# Side-chain changes in a minibinder against a methylated-DNA--[protein]-cysteine S-methyltransferase

The site posed a mixed chemical problem: small alanines and glycines left stretches of backbone open, while long, positively charged lysines and arginines lay around them. A binder had to cover the former and accommodate the latter. The target was the methylated-DNA--[protein]-cysteine S-methyltransferase of Candidatus Paracaedibacteraceae, and the binder was a 73-residue helical protein. All structures and outcomes described here were computed, not measured in a laboratory.

Target sequence: MILNVIPKKKFDVTYAEQKKGLFSFGLYGVVEIHYTDDVLHRLAPAADQDCPPMPIFQKIVASGTDFQAEVWQYLLSVKQGETCSYSDVATAIGRPKAYRAVGQAVGANPVGILIPCHRILAKNQAIGGFAWGVDLKRKWLSIENI

Starting design: GEEEIDRKVELMNKIAFIEDDEEYKRLLLKHAPFVIKKIEEYMKEIAKSNSSEHMYLFPILKYLKYVYKEYSQ

The two are predicted to dock like this:
Amino acid sequence: MILNVIPKKKFDVTYAEQKKGLFSFGLYGVVEIHYTDDVLHRLAPAADQDCPPMPIFQKIVASGTDFQAEVWQYLLSVKQGETCSYSDVATAIGRPKAYRAVGQAVGANPVGILIPCHRILAKNQAIGGFAWGVDLKRKWLSIENI
Amino acid sequence: GEEEIDRKVELMNKIAFIEDDEEYKRLLLKHAPFVIKKIEEYMKEIAKSNSSEHMYLFPILKYLKYVYKEYSQ
């Protein structure tokens, strides 16, 4: 998965005409995506319904700050079956005192599942927060045998 | 509008960089309820337009509510 994070102004001009679609994403269920050709911009869970299987994307382009880019890029290295803490992410990106800012960047993730914000846990492996609710976070981790 | 919401989100991002625990808690509790309210109002405003903007705000809103709840107790 290739991730490119660009400033909002450039993003809005370059990707002004995005397609939207509902797709089945295996055991994660139905998702709503925003995309341009073969470039993915957003992914969020959606209500269960009949829909085609999700296309394969190899590239994500999203808008964000440089700090968000560093966080989201690091999240791509957290493999299925692994977890780490917000503090671990902060340390790994060279900002060990910025764990709260990491938490907000993780929460602002535009592309759920593929940028695995659900694999980031609070202290002592506590579930922490999640953009789509902790019940879904637990479900996604369970799918991944955690 | 969108610019106002972006400034509110930027404010919460700046607060998140505060290292002092008591200063962070004070500013979070001071500002988060108003920012949450403004985001919710804006999301209602754009909901009838089928705007994709609500999708990027929803994760931000849910995380802000989570953090506010953790520190408001």
């Amino acid at each position: 998965m290739i991730l490119n994070v660009i400033p909002k102004k450039k993003f809005d001009v370059t990707y002004a005409e995005q397609k939207k679609g509902l797709f089945s994403f295996g055991l994660y269920g139905v998702v709503e995506i925003h995309y341009t050709d073969d470039v993915l911009h957003r992914l969020a869970p959606a209500a269960d319904q009949d829909c085609p299987p999700m296309p394969i994307f190899q590239k994500i382009v999203a808008s964000g700050t440089d700090f968000q880019a560093e966080v989201w890029q690091y999240l791509l290295s957290v493999k299925q079956g692994e977890t780490c803490s917000y503090s671990d992410v902060a340390t790994a990106i060279g900002r060990p005192k910025a764990y709260r800012a990491v938490g907000q960047a993780v929460g602002a993730n535009p592309v759920g599942i593929l940028i695995p914000c659900h694999r980031i846990l609070a202290k002592n492996q506590a579930i922490g927060g999640f953009a789509w609710g902790v019940d879904l976070k637990r479900k996604w981790l369970s799918i991944e045998n955690i | 509008g969108e610019e106002e919401i972006d400034r509110k989100v930027e404010l919460m991002n700046k607060i998140a960089f505060i290292e002092d625990d008591e200063e962070y808690k004070r500013l979070l509790l001071k500002h988060a309820p108003f920012v949450i309210k403004k985001i919710e109002e804006y999301m209602k405003e754009i909901a009838k337009s089928n705007s994709s903007e609500h999708m990027y705000l929803f994760p931000i809103l849910k995380y802000l509510k989570y953090v506010y709840k953790e520190y408001s107790q």

Initially, the binder's first helix lay against target A101 and Q104, its second met R100, and its third reached from R42 to W132. Each variant was made from the best design so far and compared with it.

## S51->P

Here S51->P raised predicted binding, and the change was carried forward. In the binder's third helix, serine had only grazed target K20, and proline grazed both K20 and H34. Binder M55 lost a backbone hydrogen bond to target R42 but gained contact with L43 and A44. Proline restricts the backbone, which may have helped seat the methionine against the target's strands.

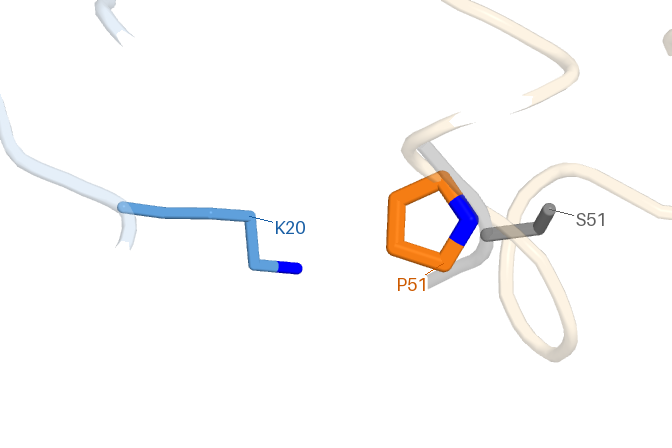
S51->P beside target K20, with the old side chain in gray, the new one in orange and target residues in blue. The close-ups each come from a single predicted structure, whose polar contacts are dashed; only those that persist from model to model count as bonds in the text.

## K62->Q

K62->Q probably improved binding in the model, and it was retained. Both side chains rested against target A131 from the third helix, so the contacts did not explain the gain. Shedding a positive charge may have suited a site rich in lysine and arginine.

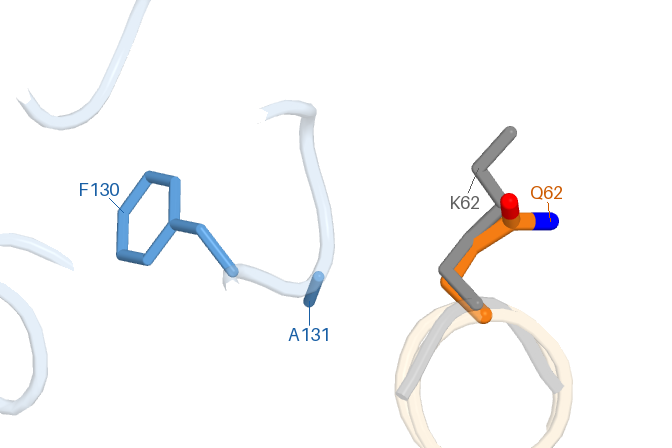
K62->Q with target F130 and A131.

## P51->F

It seemed from the prediction that P51->F left affinity much lower. Phenylalanine reached target E32 in place of proline's light contacts with K20 and H34. Binder P59 moved closer to target A131, but binder M55 lost R42 and L43, suggesting that the bulky ring disturbed the methionine's fit.

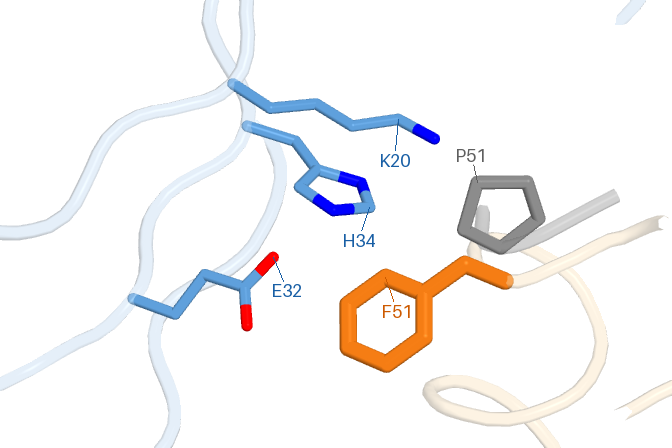
P51->F among target K20, E32 and H34.

## P59->N

The P59->N substitution was roughly neutral with respect to predicted affinity, and it was not adopted. In the third helix, proline had skimmed target G107, N109 and A131. Asparagine pressed against A108 and A131 and hydrogen-bonded to the N109 backbone, while binder S52 gained hydrogen bonds to target R42. Binder M55 and I60 lost target L43 and A108, respectively, which may have offset these gains.

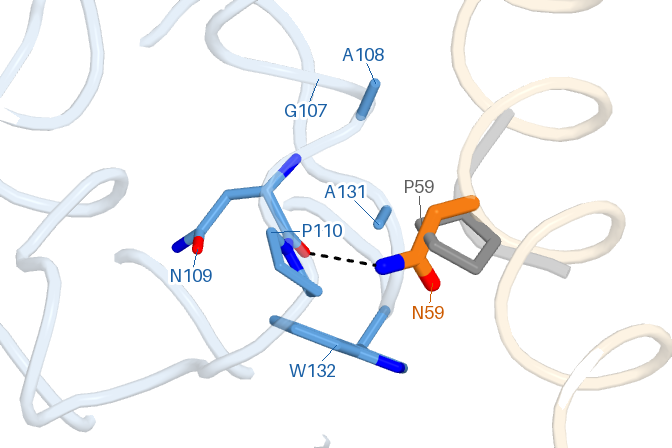
P59->N near target G107 to P110, A131 and W132.

## E19->R

With E19->R in place, the target was predicted to be engaged far less well than by the best design so far. Glutamate, in the loop after the binder's first helix, had lain against target K97. The variant could not be placed reliably, so its contacts were unknown, although repulsion from K97 and nearby R100 was a plausible cause.

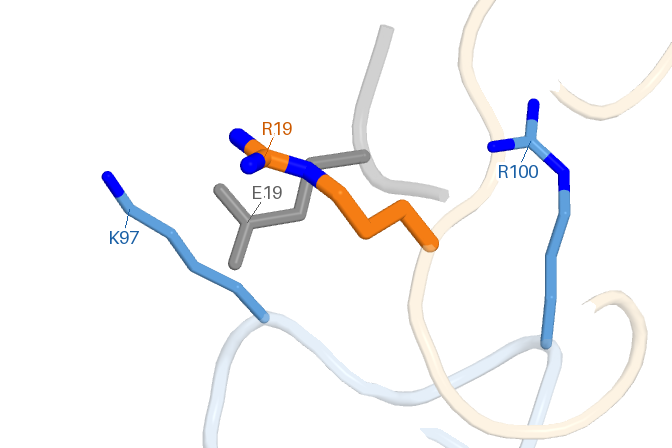
E19->R, laid onto the earlier design's pose, with target K97 and R100.

## E10->D

Here E10->D raised computed binding, and it joined S51->P/K62->Q in the best design so far. The change shortened an acidic side chain in the first helix. Neither residue made lasting contact with the target, which left the gain unexplained.

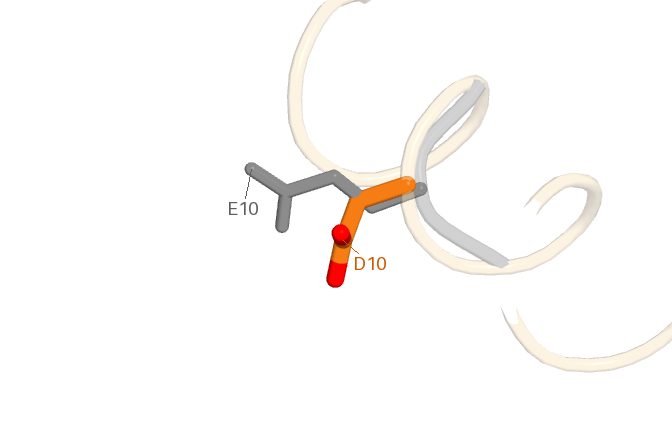
E10->D, with no target residue close enough to be drawn.

## E53->L

E53->L probably impaired modelled binding severely. Glutamate in the third helix had formed a salt bridge with target K8, despite lying near the like-charged D12. Leucine had no stable contact, and binder D6 also lost its bridge to K8, while binder F17 lost target A98. Pairing with K8 apparently mattered more than avoiding D12.

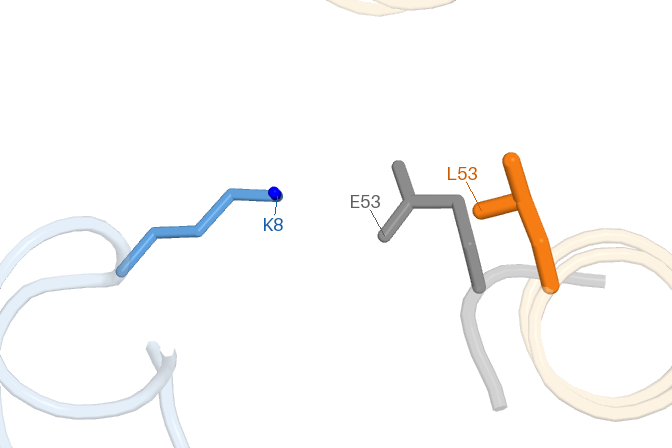
E53->L with target K8.

## D21->Q

It seemed that D21->Q left predicted affinity much lower. In the second helix, aspartate's salt bridge to target R100 gave way to a hydrogen bond from the neutral amide. The backbone of binder I18 also gained a hydrogen bond to R100, but these bonds were apparently a poor substitute for charge pairing.

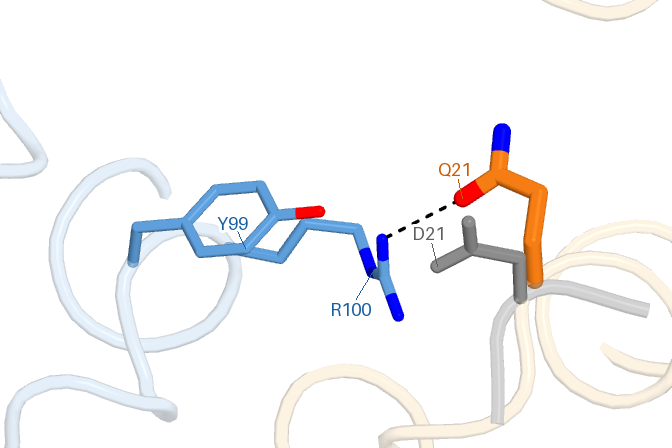
D21->Q beside target Y99 and R100.

## S52->V

The S52->V substitution sharply reduced predicted affinity. Serine in the third helix had brushed target Q18, K20, H34 and R42, and valine kept all but R42. So small a shift hardly explained the loss, though a branched, nonpolar side chain may have fitted these polar surroundings poorly.

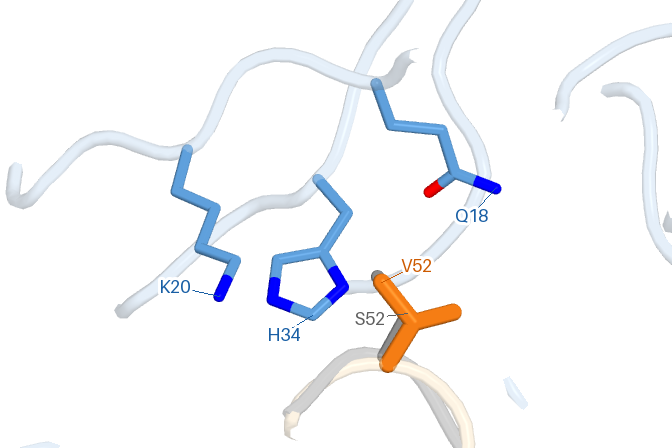
S52->V among target Q18, K20 and H34.

## D21->E

With D21->E in place, the modelled target was engaged about as well as by the best design so far, which kept its aspartate. Glutamate preserved the salt bridge to target R100, and the binder's I18 backbone bonded to that arginine too. Glutamate and glutamine are similar in size, so their different outcomes pointed to charge as the requirement.

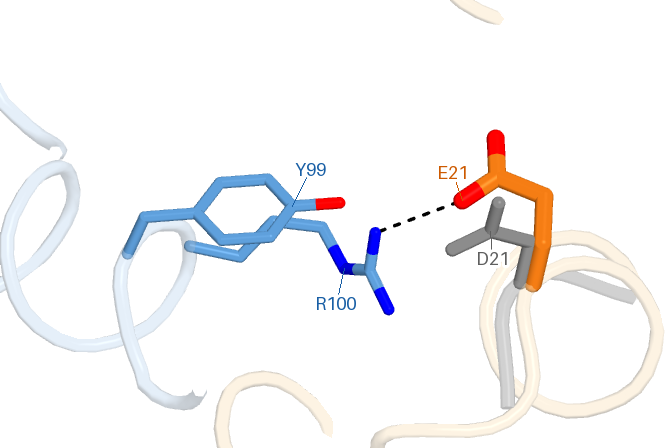
D21->E beside target Y99 and R100.

## N13->Q

Here N13->Q lowered predicted binding. Asparagine in the first helix had hydrogen-bonded to target Q104, whereas glutamine made only glancing contact with T65, Q68 and Q104. The extra methylene probably moved the amide out of bonding position.

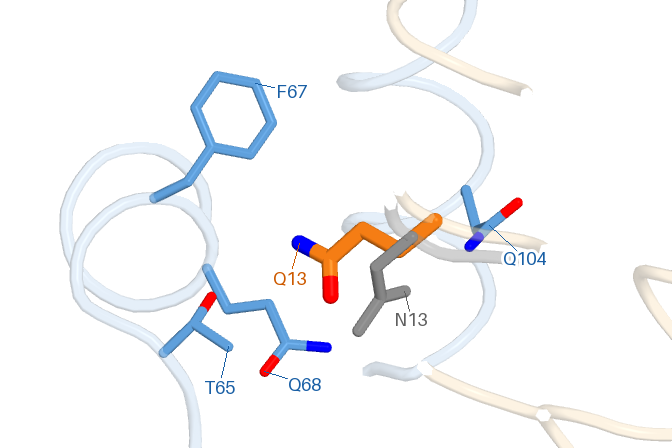
N13->Q with target T65, F67, Q68 and Q104.

## F17->W

F17->W probably impaired binding greatly, according to the model. From the first helix, phenylalanine had nestled against target F67, A98 and A101, and tryptophan kept these contacts while adding R95. The contacts did not account for the loss, but the larger ring may have fitted this nonpolar patch less comfortably.

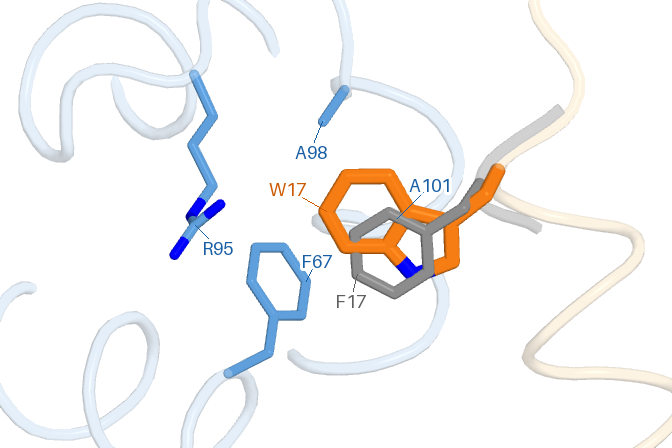
F17->W against target F67, R95, A98 and A101.

## Y56->R

It seemed that Y56->R left computed affinity about where it was, and tyrosine was kept. Both residues lay along target K8 and R42 from the third helix, although arginine brought a like charge near K8. Possibly in compensation, binder S52 gained a hydrogen bond to target H34, and binder E53 moved away from target D12.

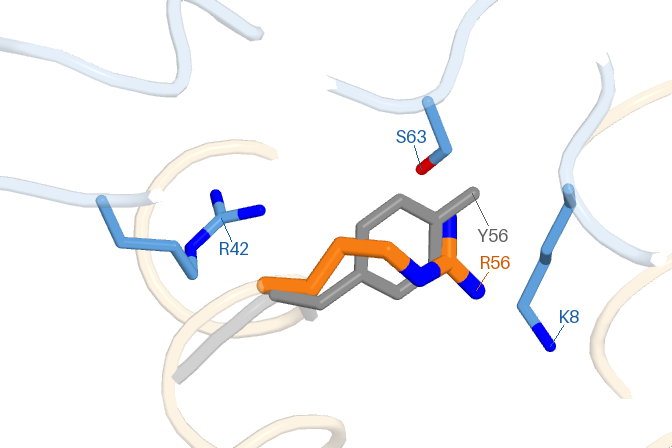
Y56->R with target K8, R42 and S63.

## D21->A

The D21->A substitution greatly reduced predicted affinity. Alanine gave up the salt bridge and scarcely reached target R100. The backbone bond from binder I18 to R100 appeared again, but of the residues tried at position 21, only the acidic ones sustained predicted binding.

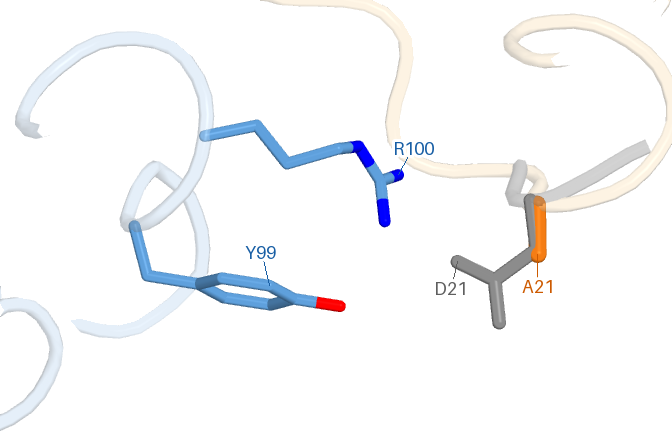
D21->A beside target Y99 and R100.

## Y24->F

With Y24->F in place, the target was expected to be engaged less well than by the best design so far. Both rings lay against target R100 from the second helix, and binder S52 and Y63 even gained hydrogen bonds to target H34 and the G103 backbone, respectively. The contacts offered no explanation, although the hydroxyl may have suited the arginine's polar surroundings.

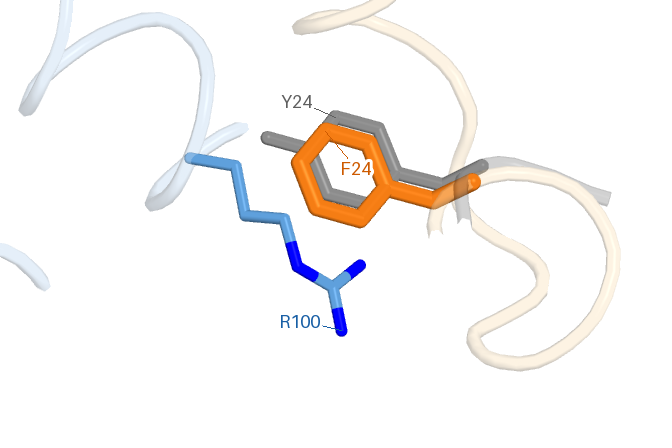
Y24->F against target R100.

## Y63->E

Here Y63->E lowered predicted binding. Tyrosine in the third helix had covered target G103, Q104 and G107, and glutamate lost G103. Glycines leave a helix surface open, and a flat ring probably covered it better than a flexible, charged side chain.

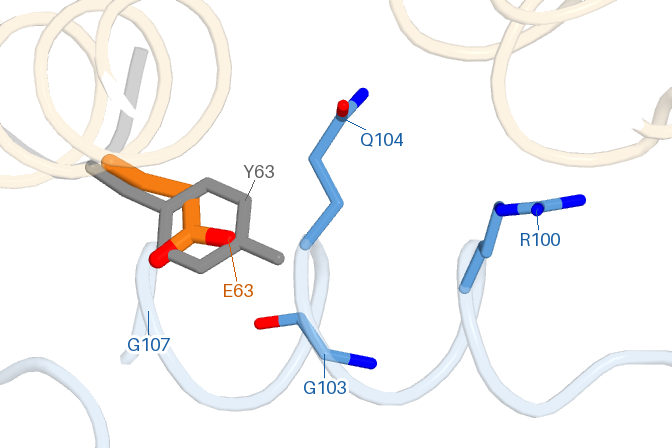
Y63->E with target R100, G103, Q104 and G107.

## The final design and the target's preferences

The best design overall carried E10->D/S51->P/K62->Q. It was predicted to bind far better than the starting design, and its interface was modelled with confidence.

Final design: GEEEIDRKVDLMNKIAFIEDDEEYKRLLLKHAPFVIKKIEEYMKEIAKSNPSEHMYLFPILQYLKYVYKEYSQ

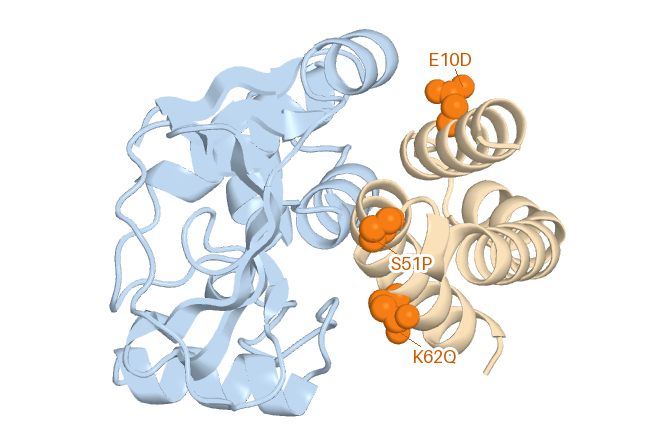
The whole final complex, with the target in pale blue, the binder in pale orange and the side chains that differ from the start as orange spheres.

The predictions favored acidic binder residues facing the target's positive charges: aspartate or glutamate at 21 for R100, E53 for K8, and E19 beside K97. They also favored binder F17 on the target's F67 patch, N13 bonded to Q104, Y24 against R100 and Y63 over the helical glycines. Near the target's strands, they preferred compact binder residues, P51 and S52, with M55 lying across the surface. Glutamine was preferred to lysine at binder position 62, and aspartate to glutamate at 10, for less evident reasons. Positions 56 and 59 each tolerated the alternative tried.

The predictions disfavored neutralizing binder position 21 or 53, reversing the charge at 19, enlarging the side chain at 13, 17, 51 or 52, and giving up the tyrosine at 24 or 63.